Researcher: What is the target, and where is its site?

Modeller: It is HypA, a nickel metallochaperone for hydrogenase maturation, from an uncultured Metabacillus species. The site spans a helical face and the neighbouring strands. All structures and binding outcomes here are computed, not measured.

Researcher: The target sequence is: MVNTVESPLFPCPLILTQERYVTKVLFNKAKHKHLREIITEGVLRMHEMSLMLEIIKIVSENARLHGFSKVDKIDVIVGDLSNVLPAALELAFFHFRKQGLGILDENTELDIIREPAKAKCQTCLVEFIPDYRLTLCPMCGLPNCLLISGETFRIESYEGSDEL

The starting 86-residue minibinder is: QAEAIIRALQQRGFQLISIIDEDILDENGRIIRRRIYALWRPNPEAQTDDPNETVDDVFTIYTDVDEDGNVTISVSEYVLKVRRRQ

A model of the two together, with the target as the first chain:
């Protein structure tokens, strides 16, 4: 069972299965506009906070099933078109690491692997770096392009240990 | 509907390892209630050159409920590398 950690300004949704984020809902519904603006200006974004909680929860439970007592490193793939800011994701990780969330300790490292965006025009067959998911070919101007890479967001790997 | 997907995955050897509930915001600032089911299966047929590395199959199922009660289900599948440090 994972204990709830409370924050007066930014409720931290911890790994609590089946429970709702009551404090988070109250901030979001009643007074969340001001708090959300502060978080965004401070580079600590709700989006990346939620994603990092998901990562830590999954790694912690998988590590428990593998018999690890600690996790030394987590590798995450972040595509250029994933709508995830690497810097914000790192800040969320440092925040939760400092709190000792889940299986994290002060020595746990996060490694972000960037996935470059790439598209291919189906008419010209040229490969290029797209601005966004729906893109125009820079050669012919037609929207007949397929996105080859850049949308990935997932846990690539982690390294655990059984240090007593 | 998510339960049917979970049951199908469990029949293929997946275990439900985590359920995560959270609130997220859409582009209009409206609240979406998200539930995440993480399912896991060790892949005994996966081959790796590193004897300290194993490979797991992971499925995540997202159920999103908007303020009007509309439900969206999405699925993510990936391979997770698990390395034991010496």
């Amino acid at each position: 069972m994972v204990n709830t950690v409370e924050s007066p300004l930014f409720p931290c949704p911890l790994i609590l299965t089946q429970e709702r984020y009551v404090t988070k809902v109250l901030f979001n519904k009643a007074k969340h506009k001001h708090l959300r603006e502060i978080i965004t200006e401070g580079v600590l974004r709700m989006h990346e906070m939620s994603l990092m909680l998901e990562i830590i929860k999954i790694v912690s439970e998988n590590a428990r099933l593998h018999g690890f007592s600690k996790v030394d490193k987590i590798d995450v793939i972040v595509g250029d078109l994933s709508n995830v800011l690497p810097a914000a994701l790192e800040l969320a990780f440092f925040h939760f690491r400092k709190q000792g969330l889940g299986i994290l300790d002060e020595n746990t490292e996060l490694d972000i692997i960037r996935e470059p965006a790439k598209a291919k025009c189906q008419t010209c067959l040229v490969e290029f770096i797209p601005d966004y998911r729906l893109t125009l070919c820079p050669m012919c101007g037609l929207p007949n392009c397929l996105l080859i890479s850049g949308e990935t967001f997932r846990i690539e790997s982690y390294e655990g240990s059984d240090e007593l | 509907q998510a339960e049917a997907i979970i049951r199908a995955l469990q029949q293929r050897g997946f275990q439900l390892i985590s359920i995560i509930d959270e609130d997220i915001l859409d582009e209009n600032g409206r609240i979406i209630r998200r539930r995440i089911y993480a399912l896991w299966r060790p892949n005994p047929e996966a081959q790796t050159d590193d004897p300290n590395e194993t490979v797991d199959d992971v499925f995540t199922i997202y159920t999103d409920v908007d303020e009007d009660g509309n439900v969206t289900i999405s699925v993510s599948e990936y391979v997770l590398k698990v390395r034991r440090r010496q």

Each round alters the template, the best binder so far. First come D to S at position 21, R to Y at 35 and R to V at 85. Only loop residue R85 has steady contacts, including a salt bridge to target D72. Is affinity gained or lost?

Modeller: Predicted affinity falls. V85 keeps a backbone hydrogen bond to target G160 but loses the salt bridge, a plausible cost, though three residues change together.

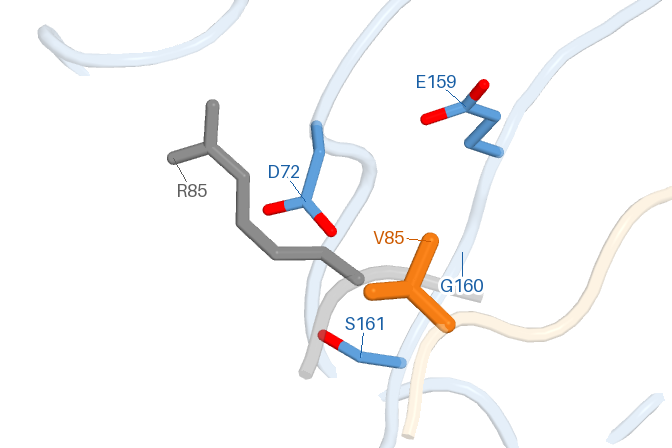
R to V at position 85 near target D72, E159 and G160, with the old side chain gray, the new orange and target residues blue. Each close-up shows one of several predicted models, with close polar atoms joined by dashes; the description keeps to bonds found in a majority of the models.

Researcher: Next are R to V at position 33, which lacks steady contacts, and V to D at 82, which nestles against target H66, F68 and Y158. Does recognition improve?

Modeller: No, predicted recognition is far worse, and no reliable pose emerges. Burying a charge among those rings is the likely problem.

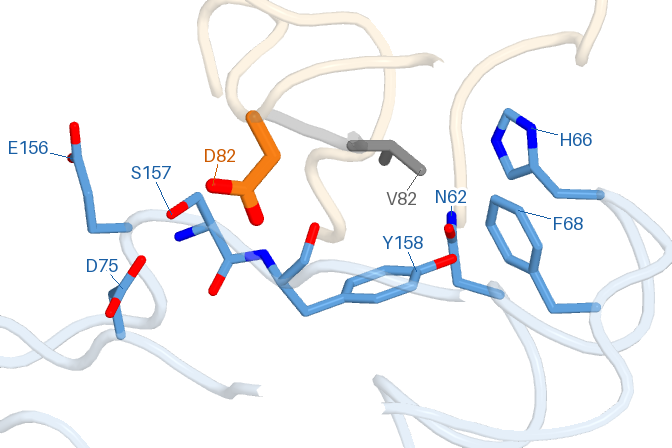
V to D at position 82, laid onto the earlier pose, near target H66, F68 and Y158.

Researcher: Take R to K at positions 35 and 84, where only R84 touches the target, at F68. Does binding weaken or strengthen?

Modeller: It weakens in the prediction. K84 still meets F68 and adds a salt bridge to target D162, so the contacts don't explain the decline.

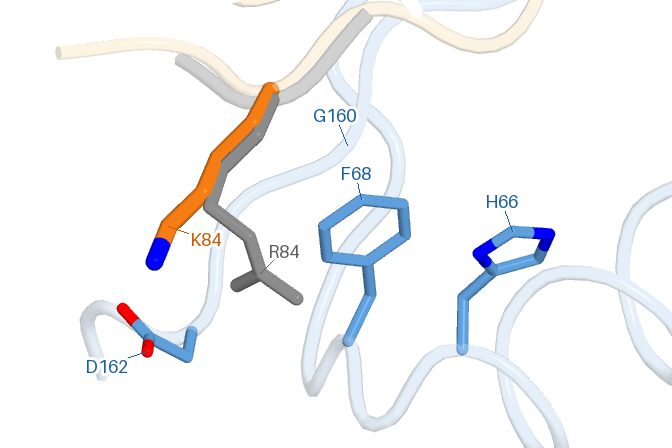
R to K at position 84, near target F68 and D162.

Researcher: Does S to Q at position 76, a fourth-strand residue without a steady partner, gain or lose affinity?

Modeller: It gains predicted affinity and becomes the template. Q76 hydrogen-bonds to the backbone of target F153, probably because glutamine reaches farther than serine.

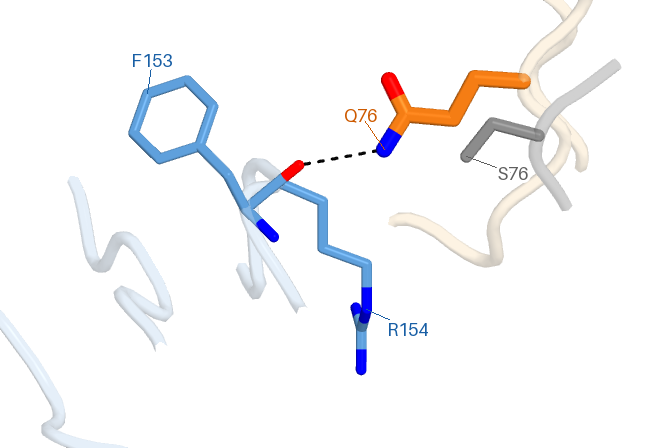
S to Q at position 76, near target F153 and R154.

Researcher: Now Y to K at position 78 and R to N at 84. Y78 lies against target R154 and I155, while R84 now meets target F68 and D162. Is recognition better?

Modeller: No, it is computed to be far worse. K78 pairs with target E54 instead, N84 loses the D162 salt bridge, and binder Q76 loses its hydrogen bond. One new charge pair apparently cannot repay those losses.

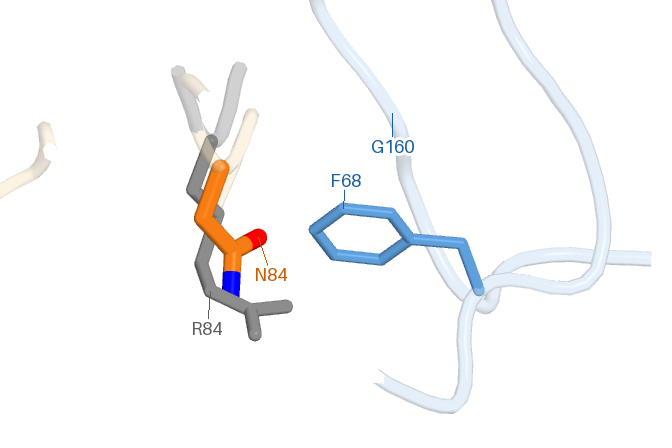
R to N at position 84, with the old binder laid onto the new pose, near target F68 and G160.

Researcher: Consider D to E at position 21, I to L at 31 and R to N at 85. D21 grazes the target, I31 has no steady contact, and R85 forms salt bridges with target D72 and E159. Weaker or stronger binding?

Modeller: Weaker, as modelled. N85 hydrogen-bonds to D72 but forms neither bridge, again suggesting that this acidic patch prefers a positive charge.

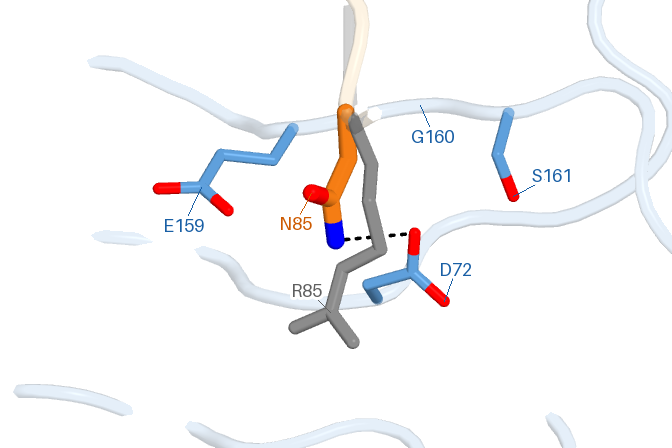
R to N at position 85, with the old binder laid onto the new pose, near target D72 and E159.

Researcher: Next are I to L at position 19, I to H at 36 and R to H at 83. I19 has no steady partner, I36 touches target E54, and R83's side chain bonds to target D75 and S157. Does affinity rise or fall?

Modeller: Expected affinity falls. L19 brushes target K57 and H36 hydrogen-bonds to E54, but H83 gives up both side-chain bonds, which may outweigh those additions.

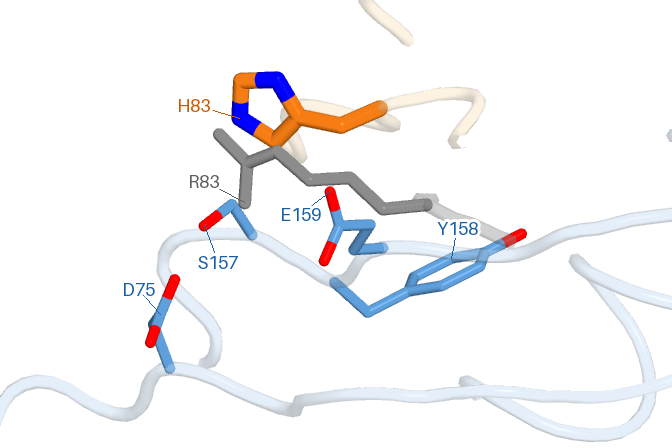
R to H at position 83, near target D75 and S157.

Researcher: Does T to V at position 60, in faint contact with target E54 and I58, improve recognition?

Modeller: No, predicted recognition worsens. Swapping hydroxyl for methyl shifts the pose but leaves the same faint contacts, so the cause is unclear.

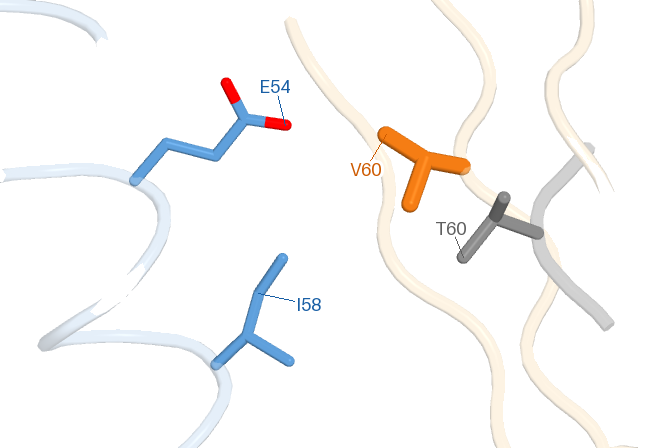
T to V at position 60, near target E54 and I58.

Researcher: Take A to W at position 38, which rests on target I58, with R to N at 84, which meets target F68 and D162. Does binding weaken or strengthen?

Modeller: Modelled binding weakens greatly. W38 reaches target E61, but binder I36 and Y78 lose packing, and N84 lacks the salt bridge. Tryptophan may crowd the helix, though N84 also features in the fifth round's large drop.

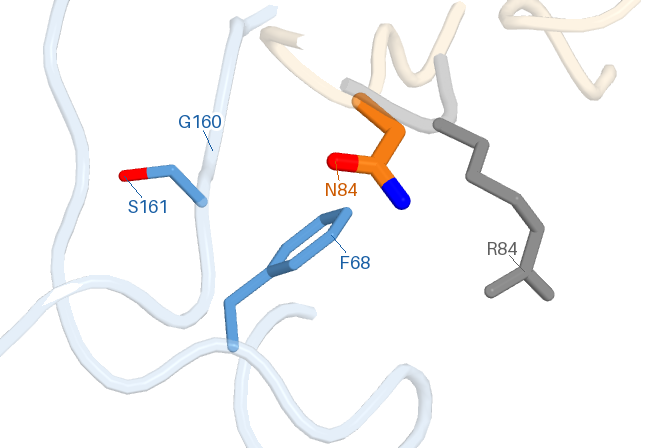
R to N at position 84, with the old binder laid onto the new pose, near target F68, G160 and S161.

Researcher: Binder D56 hydrogen-bonds to target N62 and H66. With D to Y at position 56, is affinity gained or lost?

Modeller: Much predicted affinity is lost. Y56 lies against both residues but hydrogen-bonds only to H66. Extra packing seems a poor replacement for a compact carboxylate holding both.

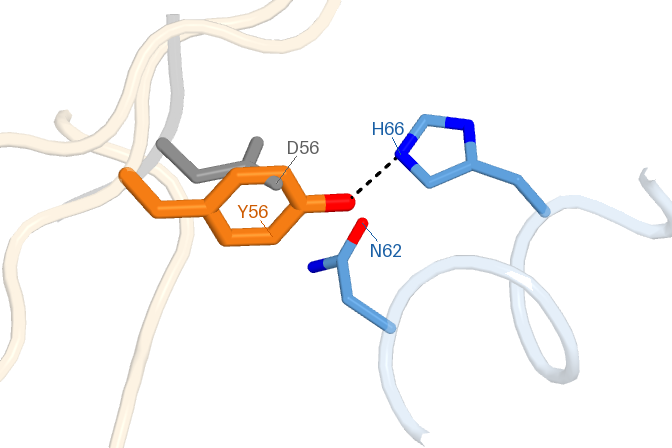
D to Y at position 56, near target N62 and H66.

Researcher: Does D to T at position 56, replacing that same aspartate, improve recognition?

Modeller: No, computed recognition is far worse. T56 makes no lasting contact, suggesting that tyrosine's bulk is not the whole problem and the paired bonds matter.

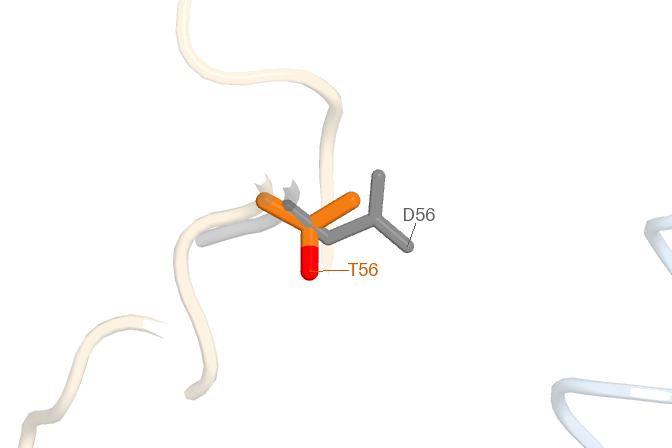
D to T at position 56, with the old binder laid onto the new pose and no target residue close enough to draw.

Researcher: Does D to L at position 21, which skims target P11 and C12, weaken or strengthen binding?

Modeller: It is predicted to weaken it. L21 gains backbone bonds to target E19 and Y21 and touches target R20. These additions, outside the main site, don't explain the loss.

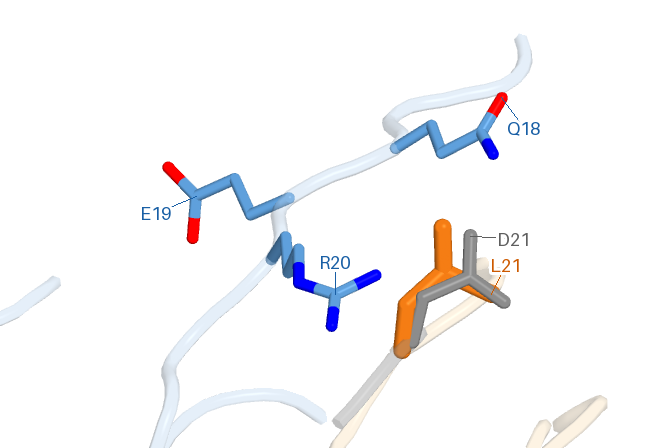
D to L at position 21, with the old binder laid onto the new pose, near target E19 and R20.

Researcher: Now E to Q at position 22, which hydrogen-bonds to target S50, and V to G at 75, which lacks steady contacts. Does the variant gain or lose affinity?

Modeller: It gains modelled affinity, and both substitutions enter the template. Q22 rests against S50 without the bond, and G75 has no steady partner. The pose shifts, but the contacts offer no clear reason for the gain.

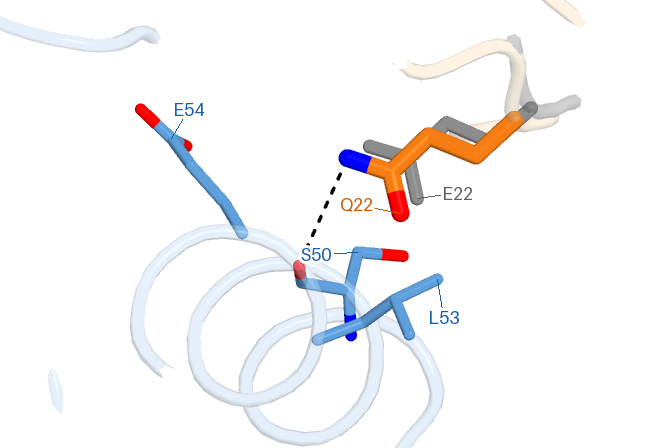
E to Q at position 22, with the old binder laid onto the new pose, near target S50, L53 and E54.

Researcher: Consider E to K at position 27, Y to L at 62 and L to V at 80. E27 lacks steady contacts, Y62 hydrogen-bonds to target E54, and L80 covers target I155, S157 and Y158. Does recognition improve?

Modeller: No, predicted recognition drops sharply. K27 stays free, L62 loses E54, and V80 retains only I155. The shorter side chains probably leave the interface underfilled.

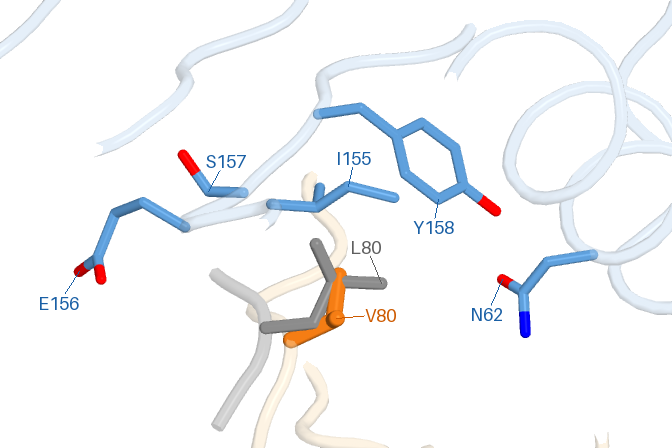
L to V at position 80, near target I155, S157 and Y158.

Researcher: Next are E to F at position 27, R to F at 34 and Y to M at 78. Only Y78 has steady partners, target R154 and I155. Weaker or stronger binding?

Modeller: Weaker, by prediction. F34 grazes target S50, M78 trades R154 for target I58, and binder L25 and A38 lose packing. Position 78 may prefer its ring, although no round changes it alone.

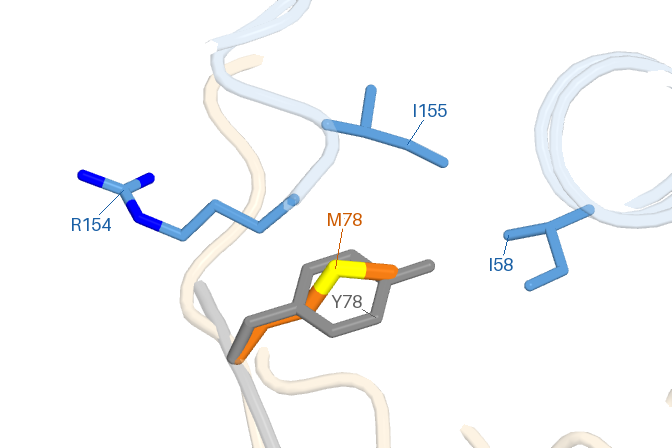
Y to M at position 78, with the old binder laid onto the new pose, near target I58, R154 and I155.

Researcher: Take W to V at position 40, T to V at 60 and V to P at 79. W40 leans on target L65, T60 skims target E54 and I58, and V79 now only brushes target R154 through E156. Is affinity gained or lost?

Modeller: Predicted affinity is gained, and all three enter the template. V40 grazes target N62 and L65, V60 keeps its faint contacts, and P79's backbone hydrogen-bonds to R154. Proline may steady the backbone there, but its effect isn't isolated. V60 alone is unfavorable in the earlier template, so it may just be carried along.

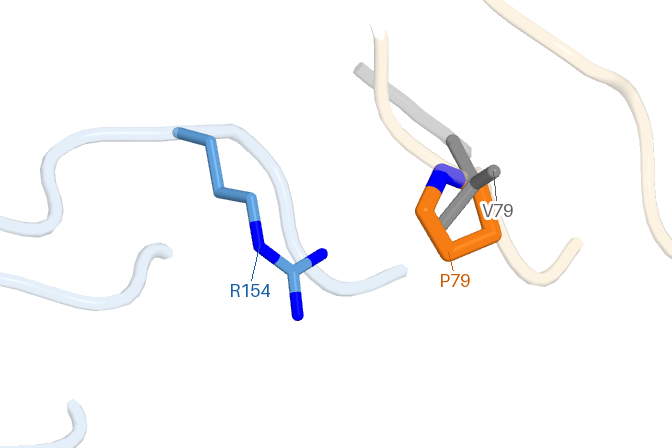
V to P at position 79, near target R154.

Researcher: Which design is best overall?

Modeller: This last template, predicted to bind far better than the start, carries Q22, V40, V60, G75, Q76 and P79: QAEAIIRALQQRGFQLISIIDQDILDENGRIIRRRIYALVRPNPEAQTDDPNETVDDVFVIYTDVDEDGNVTISGQEYPLKVRRRQ

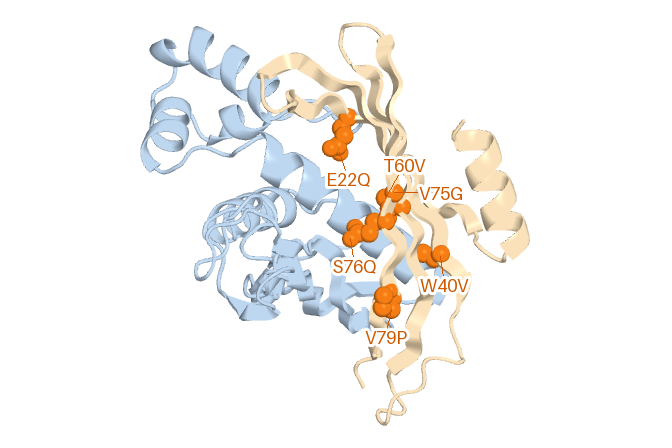
The final complex, with the target pale blue, the binder pale orange and side chains that differ from the start as orange spheres.

Researcher: What does this target want from a binder?

Modeller: The predictions favor backbone pairing of binder positions 81, 83 and 85 with target E156, Y158 and G160. Along that stretch, they favor glutamine at 76 reaching the target backbone, aromatic or hydrophobic packing from Y78, L80 and V82, and positive K81, R83, R84 and R85 facing target E156, D75, D162 and D72.

Against the helix, they favor aspartate at 56 bridging target N62 and H66, tyrosine at 62 bonding to target E54, and nonpolar packing from I17, I20, I36 and a probably small residue at 38. They disfavor replacing D56 and, judging from combined substitutions, putting an acid at 82, shortening the packing residues at 62 and 80, or removing the terminal arginines. Extra contacts alone do not ensure better predicted binding.